Mutating a minibinder against a Trichococcus Hsp90 activator homologue

The target is an Activator of Hsp90 ATPase homologue 1/2-like C-terminal domain-containing protein from Trichococcus, possibly one domain of it: MYATTKKQNGSTIVEFNRVIPHPISSVWQMLTVNEQLQPGGKIKFDFGNGIYERMTILKVSEPTSFAFSWDKNTMRFELSETADGQTSLKLSEDIIEVTAHTPRDIAGWHACLDRIAVILDGLSVKPGPAENWDDLYQYYKIAFETFLISRKRNRLIGSPQTVPISRFFTFFINAF

The starting design is a helical minibinder of 79 residues: MSDDDDDQSLLNLRRQNRKHVFLEMLAEGLSILEEIRGFIGDEELYRRIVRQFEEKMRENLRKESEEVLAEVFEEIAKR

Backbone model:
């Protein structure tokens, strides 16, 4: 299922809701396996070649709640048991400012969430981008472009002499 | 294939996706830099701008990246 969005207190909240046909303990273990997680701890995604990202752990309440910060944004996982012993999973992100990066970020979480049930069913997934990555990115790119159009109705009095340089500046600011 | 590539945890799936996104955005930024190369004109300045962009992408320092970008455009404007 695709994420939903809402505005709250000047931020944008993006929320996924999934029902995973597995026990809450199995889902929790997959979310946290191979991690020693505690509040204030750091997670470093080292991509090699000096490329990395860092996150700070905010909350770990096994088996129901796991939260961390990412730049200016906050990610929250909230798990509960359904009546038939499955897992209700909510993933929300508090986004301070929607940028050109946001559709890629949200598409990434969508693809990761789709793989939870596959892996818990005992199947492996191939490393690298999901087979439907381009479709997911296009969906969220359109969704967030529509969201941003009303904010960008400002009249533009622009200088034409730096259009290529302005494009790079815009890309760089919005990419990070 | 590394052990990280075989790990099926959610955080490792996310790490792999973030690596893909980062490399995709790095390639896009370098392509845009190539597009403005002729506008810059000075090959030594161009190579310095490319190096600074790559270093900031590697550091993943969004806040400082705004400051570095301002320096990059200031260097370009001196031409």
């Amino acid at each position: 299922m695709y994420a939903t969005t809402k505005k709250q207190n000047g931020s944008t909240i993006v929320e996924f809701n999934r029902v995973i046909p597995h026990p809450i303990s199995s889902v929790w273990q997959m979310l946290t396996v191979n991690e020693q997680l505690q509040p204030g701890g750091k997670i470093k995604f080292d991509f090699g070649n000096g490329i990395y990202e860092r996150m700070t752990i905010l909350k770990v309440s096994e088996p129901t709640s796991f939260a961390f910060s990412w730049d200016k944004n906050t990610m929250r996982f909230e798990l509960s048991e359904t009546a038939d012993g499955q897992t209700s999973l909510k993933l929300s992100e508090d986004i301070i400012e929607v940028t050109a990066h946001t559709p890629r970020d949200i598409a990434g979480w969508h693809a990761c969430l789709d793989r939870i049930a596959v892996i818990l069913d005992g199947l492996s997934v191939k490393p690298g981008p999901a087979e439907n990555w381009d479709d997911l990115y296009q969906y969220y790119k359109i969704a967030f472009e529509t969201f941003l159009i009303s904010r960008k109705r400002n009249r533009l009095i622009g200088s034409p002499q730096t259009v290529p340089i302005s494009r790079f500046f815009t890309f760089f600011i919005n990419a990070f | 294939m590394s052990d990280d590539d075989d790990d099926q945890s959610l955080l490792n799936l996310r790490r792999q996706n973030r690596k893909h996104v980062f490399l995709e955005m790095l390639a896009e930024g370098l392509s845009i830099l190539e597009e403005i190369r002729g506008f810059i004109g000075d090959e030594e300045l161009y190579r310095r701008i490319v190096r600074q962009f790559e270093e900031k992408m590697r550091e993943n320092l969004r806040k400082e990246s705004e400051e570095v970008l301002a320096e990059v455009f200031e260097e370009i404007a001196k031409r």

The target site combines aromatic and aliphatic side chains, including F45, W70, W109, I116 and W133, with the charged E53, R104 and D105. Several more phenylalanines lie near the target's C terminus. All structures and binding effects described here come from computation rather than experiment.

Each mutant is made from, and compared with, the best design so far, called the template. The first template is the starting design, which cannot be placed reliably on the target.

Q: Binder F22 lies in the first helix and has no assignable contacts. What does F22K do?

A: Predicted affinity decreases. The lysine mutant also lacks a dependable pose, so contacts cannot explain the cost of trading a ring for a charge.

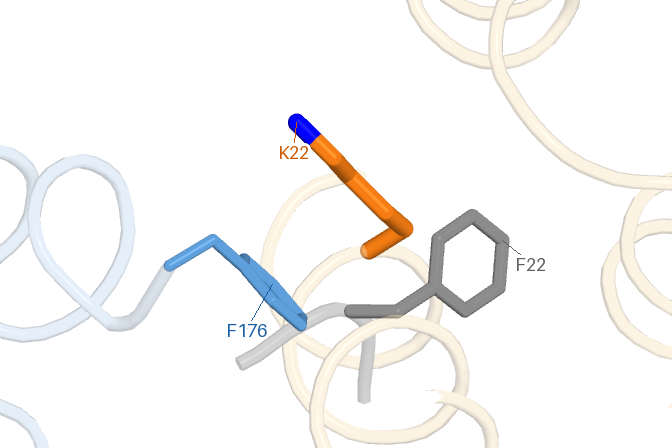
F22K is shown near target F176, with the old side chain gray, the new one orange and the target residue blue. The close-ups each come from a single predicted structure, whose polar contacts are dashed; the text follows the consensus of the predictions, so the two can differ.

Q: Binder V21 and E28, in the same helix, also have no defined partners. How do V21L and E28F fare together?

A: The pair is computed to be unfavorable. The added hydrophobic bulk leaves the placement uncertain, and the starting design remains the template.

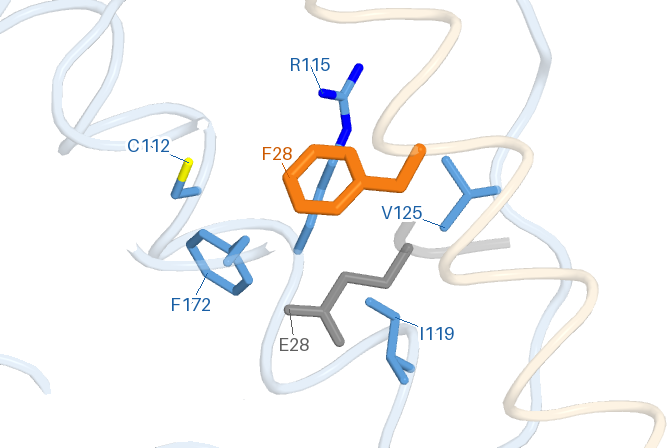
E28F is shown with target C112, R115, I119, V125 and F172.

Q: Binder N17 is another first-helix residue without established contacts. What comes of N17H?

A: Predicted affinity increases greatly, and this mutant becomes the template. The binder now takes a well-defined pose, with H17 against target C112, P129 and W133. The imidazole probably offers the proline and tryptophan rings a broader packing face than asparagine does, while remaining able to hydrogen bond.

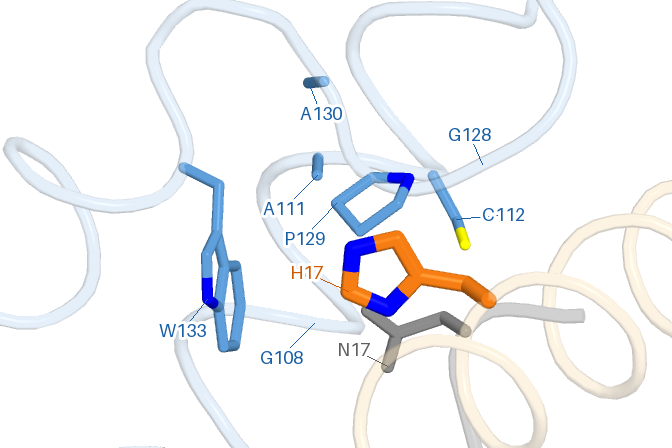
N17H is shown among target G108, C112, P129 and W133.

Q: Binder R14, in the first helix, lies against target F45, W70, G108, W109 and C112, and forms a salt bridge with D105 and a hydrogen bond to its backbone. What does R14M do?

A: Predicted affinity decreases sharply. Methionine touches target W70, F77, W109 and C112 but cannot replace the bonds to D105. The pose shifts, bringing binder S9 and L11 onto target T32 and taking binder H17 off target P129. Arginine's polar tip may help position the helix in this template.

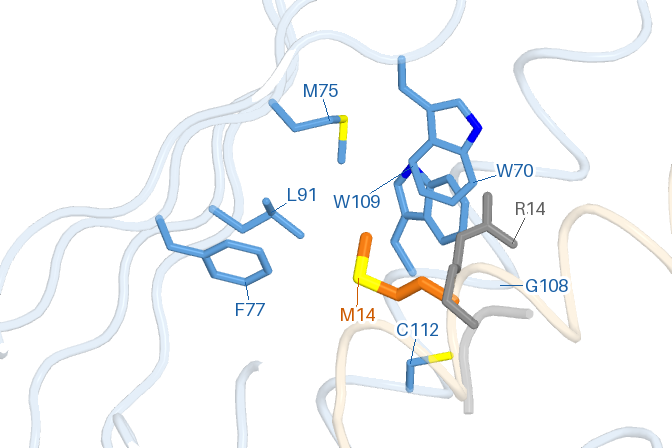
R14M is shown with target W70, F77, W109 and C112.

Q: Binder loop residue R62 forms salt bridges with target E53 and D105 and touches W70, D71 and H101. Binder I76, in the third helix, meets target F176. What about R62T with I76S?

A: The combination is computed to be strongly unfavorable, and no reliable pose remains. Threonine cannot form the salt bridges and serine offers little hydrophobic surface, so either loss could be responsible.

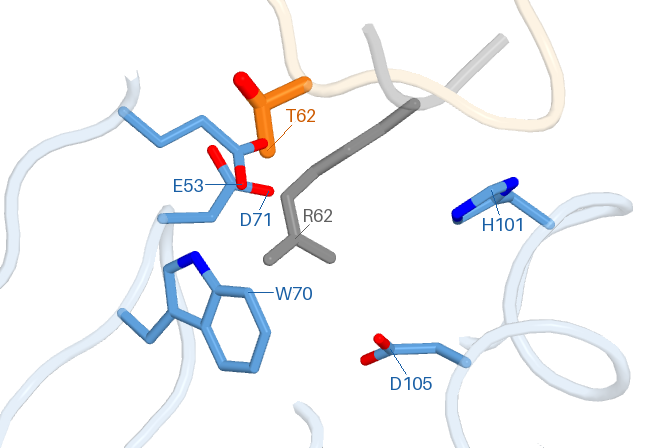
R62T is shown with target E53, W70, D71, H101 and D105.

Q: Binder V21 now rests against target R104 and W133. What is the effect of V21I?

A: There is a large decrease in predicted affinity, and the placement becomes uncertain. Isoleucine adds just one carbon, which suggests a tight space, although no clash is established.

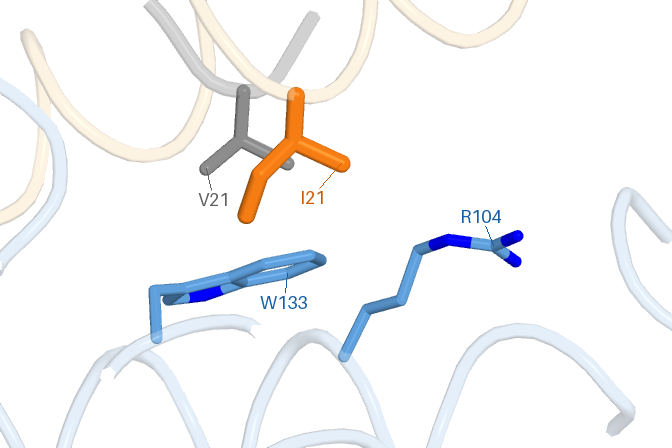
V21I is shown beside target R104 and W133.

Q: Binder L13, in the first helix, contacts target I119. How does L13A fare?

A: It is computed to be highly unfavorable, leaving no trustworthy pose. Alanine suits a helix well, so lost hydrophobic contact is a likelier cause than a damaged helix.

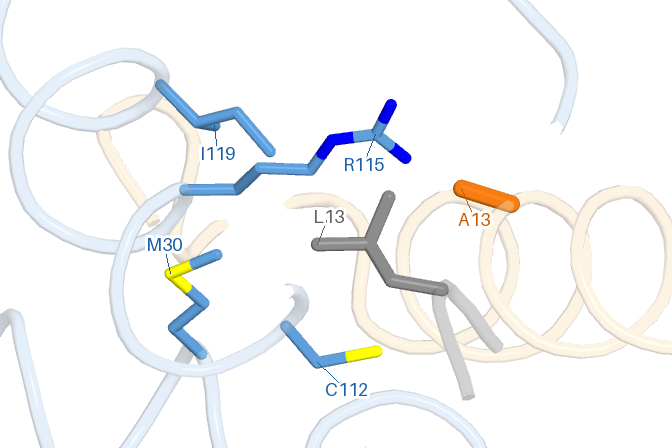
L13A is shown with target M30, C112, R115 and I119.

Q: Binder L13 meets target I119, while binder E35, farther along the helix, grazes target I165. What happens with L13H and E35F?

A: Predicted affinity decreases steeply, and the binder cannot be placed with confidence. A need for aliphatic bulk at position 13 would fit both this mutant and L13A, but E35F may contribute.

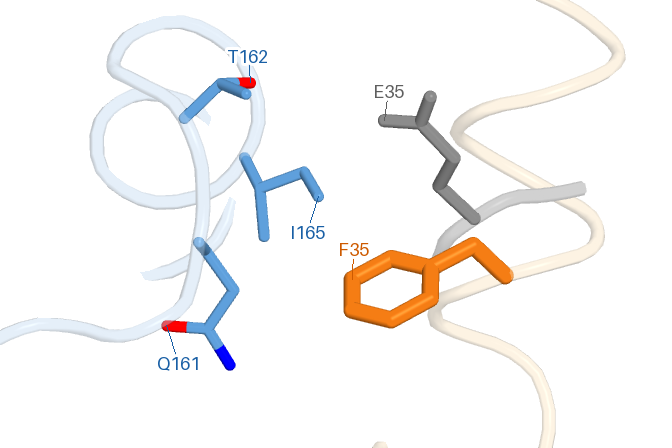
E35F is shown near target Q161, T162 and I165.

Q: Binder R14 reaches past the target's aromatic residues to D105. Its neighbour R15 touches target F45, pairs with target E35 and hydrogen bonds to the K44 backbone. What do R14A and R15Y do?

A: Together they are computed to be very unfavorable. Alanine retains only target W70 and W109, while tyrosine lies along target F45, D46 and F47 and bonds to the D46 backbone. The pose shifts, and binder L13 leaves target I119. Shrinking position 14 plausibly matters, though the two effects cannot be separated.

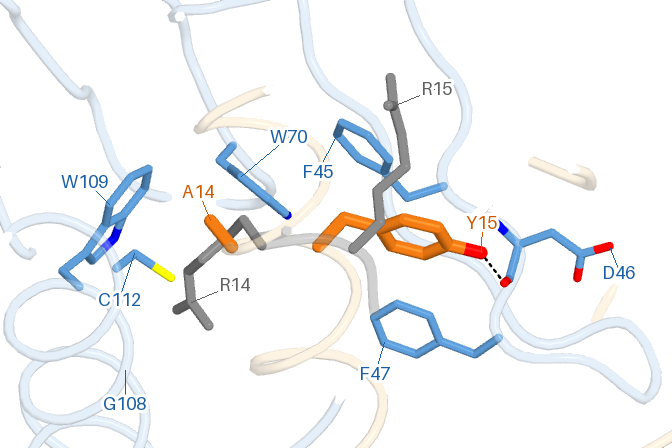
R14A and R15Y are shown with target F45, D46, F47, W70 and W109.

Q: Given binder R15's contacts with target E35, K44 and F45, what does R15Q do alone?

A: Predicted affinity is essentially unchanged, and the N17H template stays. Glutamine keeps target F45 and hydrogen bonds to the backbone of D46 instead of K44. The salt bridge disappears, as do binder L11's contact with target E35 and binder R18's with target F45. A charge at position 15 therefore seems dispensable.

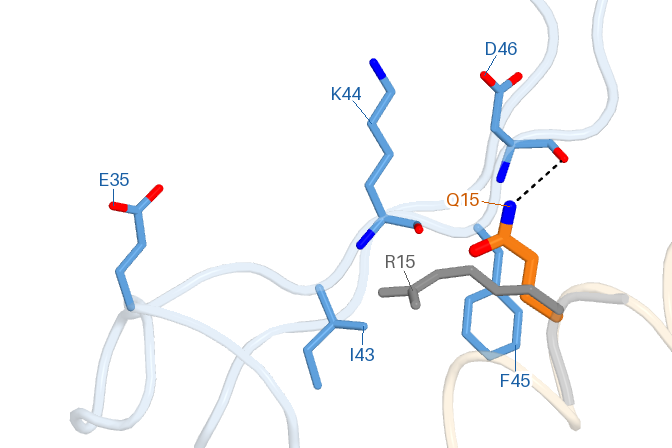
R15Q is shown with target E35, K44, F45 and D46.

Q: Binder L10, early in the first helix, nestles among target L31, F77, C112 and I116 and shares a backbone hydrogen bond with M30. What follows from L10R?

A: Predicted affinity decreases greatly, with no dependable pose. The likely problem is burying a charge among nonpolar side chains that cannot compensate for it.

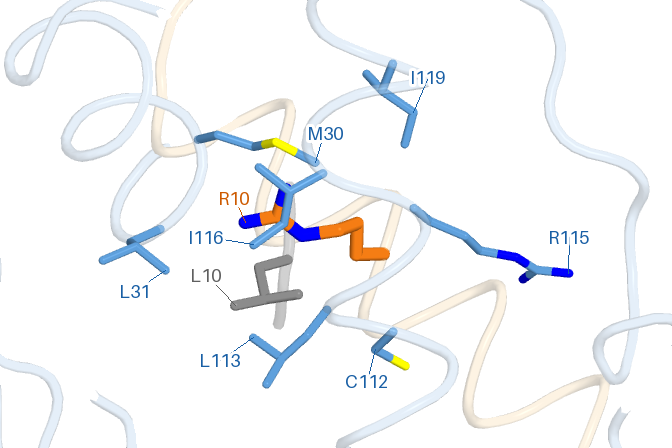
L10R is shown among target M30, L31, C112, L113 and I116.

Q: Binder F22 and E35 only brush target F47 and I165, respectively. How do F22L and E35N fare?

A: The pair is computed to be strongly unfavorable, and the pose becomes unreliable. Such light contacts do not explain so large an effect.

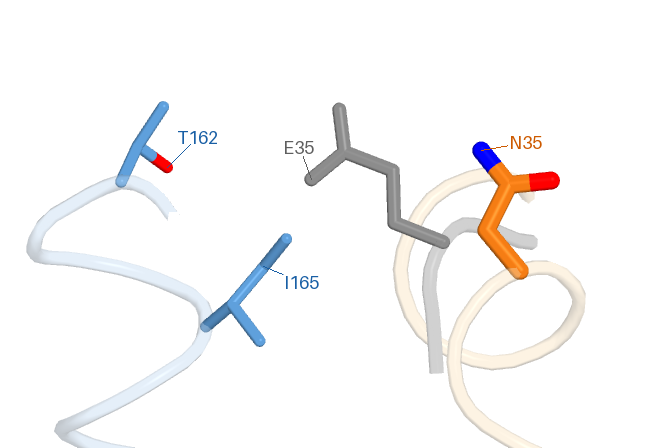
E35N is shown near target T162 and I165.

Q: Binder R58, in the second helix, touches target I51, and binder L69, in the third, touches target F168. What about R58I with L69W?

A: Predicted affinity decreases sharply. Isoleucine keeps the I51 contact, but tryptophan finds no consistent partner. The binder shifts, separating its M25 from target H101 and breaking the salt bridge from its E28 to target R104. The bulky indole may drive this movement, but it is not tested alone.

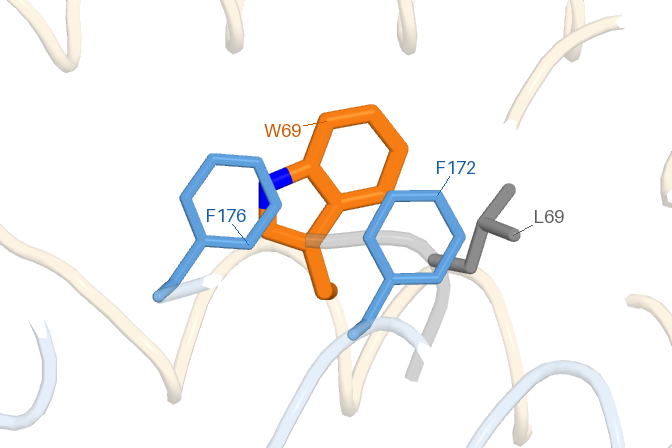
L69W is shown with target F172 and F176.

Q: Binder F22 skims target F47, and binder A77, in the third helix, skims target F176. What do F22L and A77E do?

A: This mutant is computed to be highly unfavorable and has no settled placement. Every mutant replacing F22 fares worse, hinting that the ring matters, perhaps to the binder's own fold. However, F22L always comes with a second mutation.

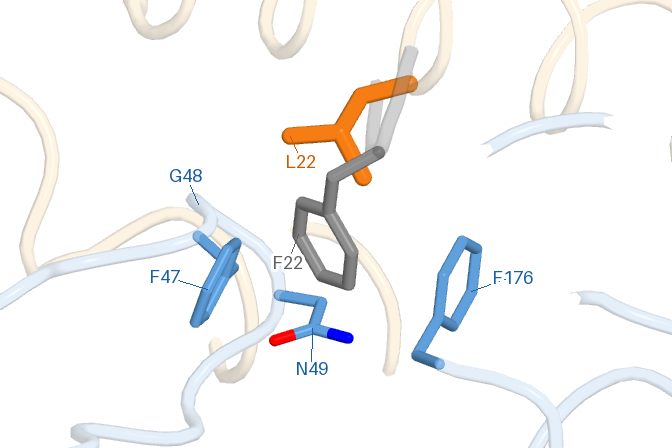
F22L is shown with target F47, G48, N49 and F176.

Q: Binder R14 bonds to target D105 beside F45, W70 and W109, while binder H17 meets target C112, P129 and W133. What results from R14W with H17M?

A: Predicted affinity decreases by a wide margin. Methionine keeps histidine's partners and adds target G108. Tryptophan touches target F45, D105, G108, W109 and C112, but loses W70 and the polar bonds to D105. Salt bridges from binder R15 to target E35 and binder R62 to target E53 also vanish. The new packing apparently fails to repay these losses.

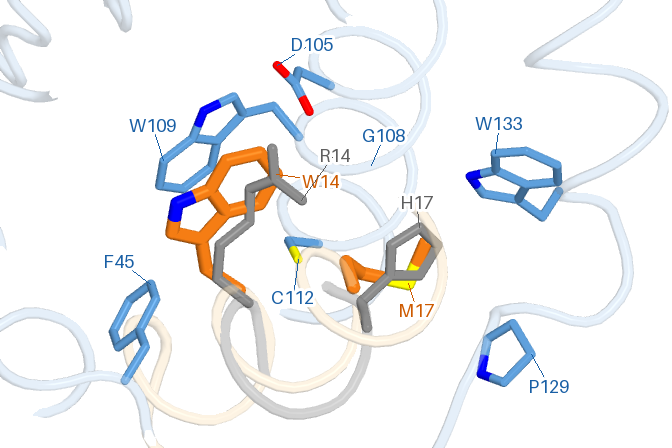
R14W and H17M are shown with target F45, D105, W109, P129 and W133.

Q: Binder loop residue L61 lies against target F47, I51 and E53, and binder R14 pairs with target D105 amid the aromatic residues. What happens when R14M and L61P are combined?

A: Predicted affinity increases, and both mutations join N17H in the template. Methionine touches target F45, W70, D105, G108, W109 and C112, the same residues arginine reaches, while proline only grazes target E53 and H101. Binder D7 and S9 gain target V33 and T32, and binder L10 adds a backbone hydrogen bond with target L31. Binder L11 and R15 release target E35, and binder L13 leaves target I119.

Since R14M alone is computed to be strongly unfavorable, L61P makes the difference in that background. Proline may restrict the loop so that methionine seats well without a salt bridge. Its effect without R14M is unknown.

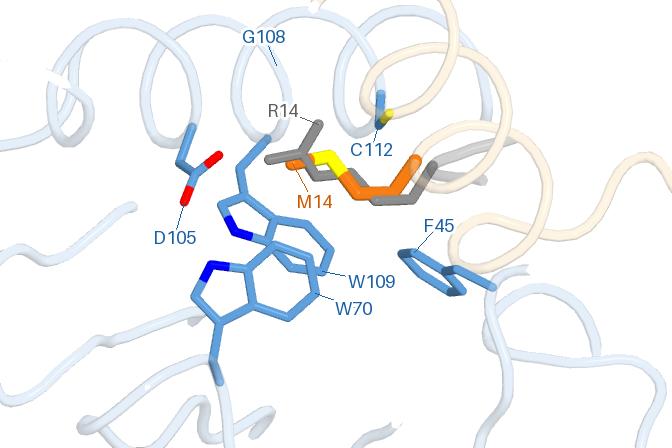
R14M is shown among target F45, W70, D105, G108, W109 and C112.

Q: Binder M1, at the N terminus, has no lasting target contact, and binder H20, in the first helix, touches target P129. What do M1Y and H20R do?

A: Predicted affinity stays about level, so neither is carried forward. Tyrosine finds no steady partner and arginine keeps P129, although binder R18 no longer packs against target H101. Both mutated positions appear peripheral.

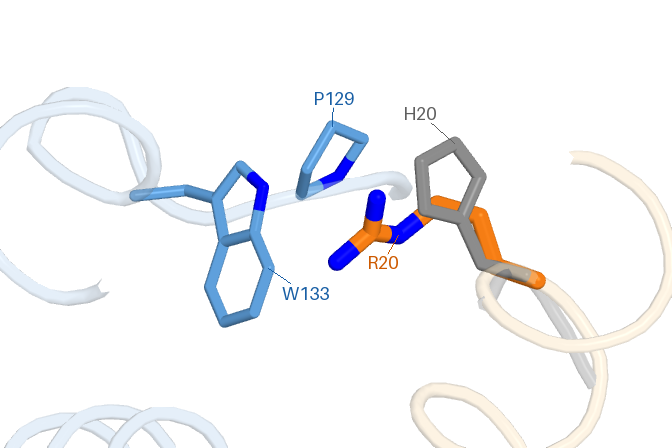
H20R is shown beside target P129 and W133.

The best design overall carries R14M, N17H and L61P, with a confidently modelled interface and far higher predicted affinity than the start: MSDDDDDQSLLNLMRQHRKHVFLEMLAEGLSILEEIRGFIGDEELYRRIVRQFEEKMRENPRKESEEVLAEVFEEIAKR

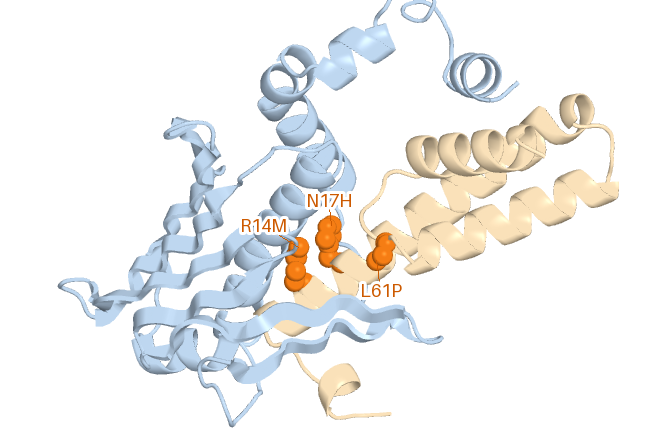
The final complex is shown with the target pale blue, the binder pale orange and the R14M, N17H and L61P side chains as orange spheres.

Against this target, the predictions favor an interface carried by the binder's first helix. Leucines at binder positions 10 and 11 cover hydrophobic surface around target W109 and form backbone hydrogen bonds with target L31. Binder position 13 appears to need similar aliphatic bulk. Position 14 suits a long, flexible side chain beside target F45, W70 and W109, either arginine or, with proline at binder position 61, methionine. Histidine at binder position 17 gives the clearest single gain, and in the final model it touches target G108 and W133 and hydrogen bonds to the R104 backbone. Valine is preferred to isoleucine at binder position 21, while position 15 accepts arginine or glutamine.

Around this core, the favored design sets binder R18 and R62 against target E53 and D105, and binder E64 against target R104. Hydrophobic binder residues I32, F39 and F73 cover target F168, F172 and F171, respectively, though none of these surrounding positions is tested alone.

The predictions argue against a charge at binder position 10, a small side chain at 13, extra bulk at 21 and, less certainly, replacing F22 or R62 or enlarging L69. They also caution against judging position 14 apart from the loop at 61, since the same methionine is computed to be unfavorable alone and favorable as part of a pair.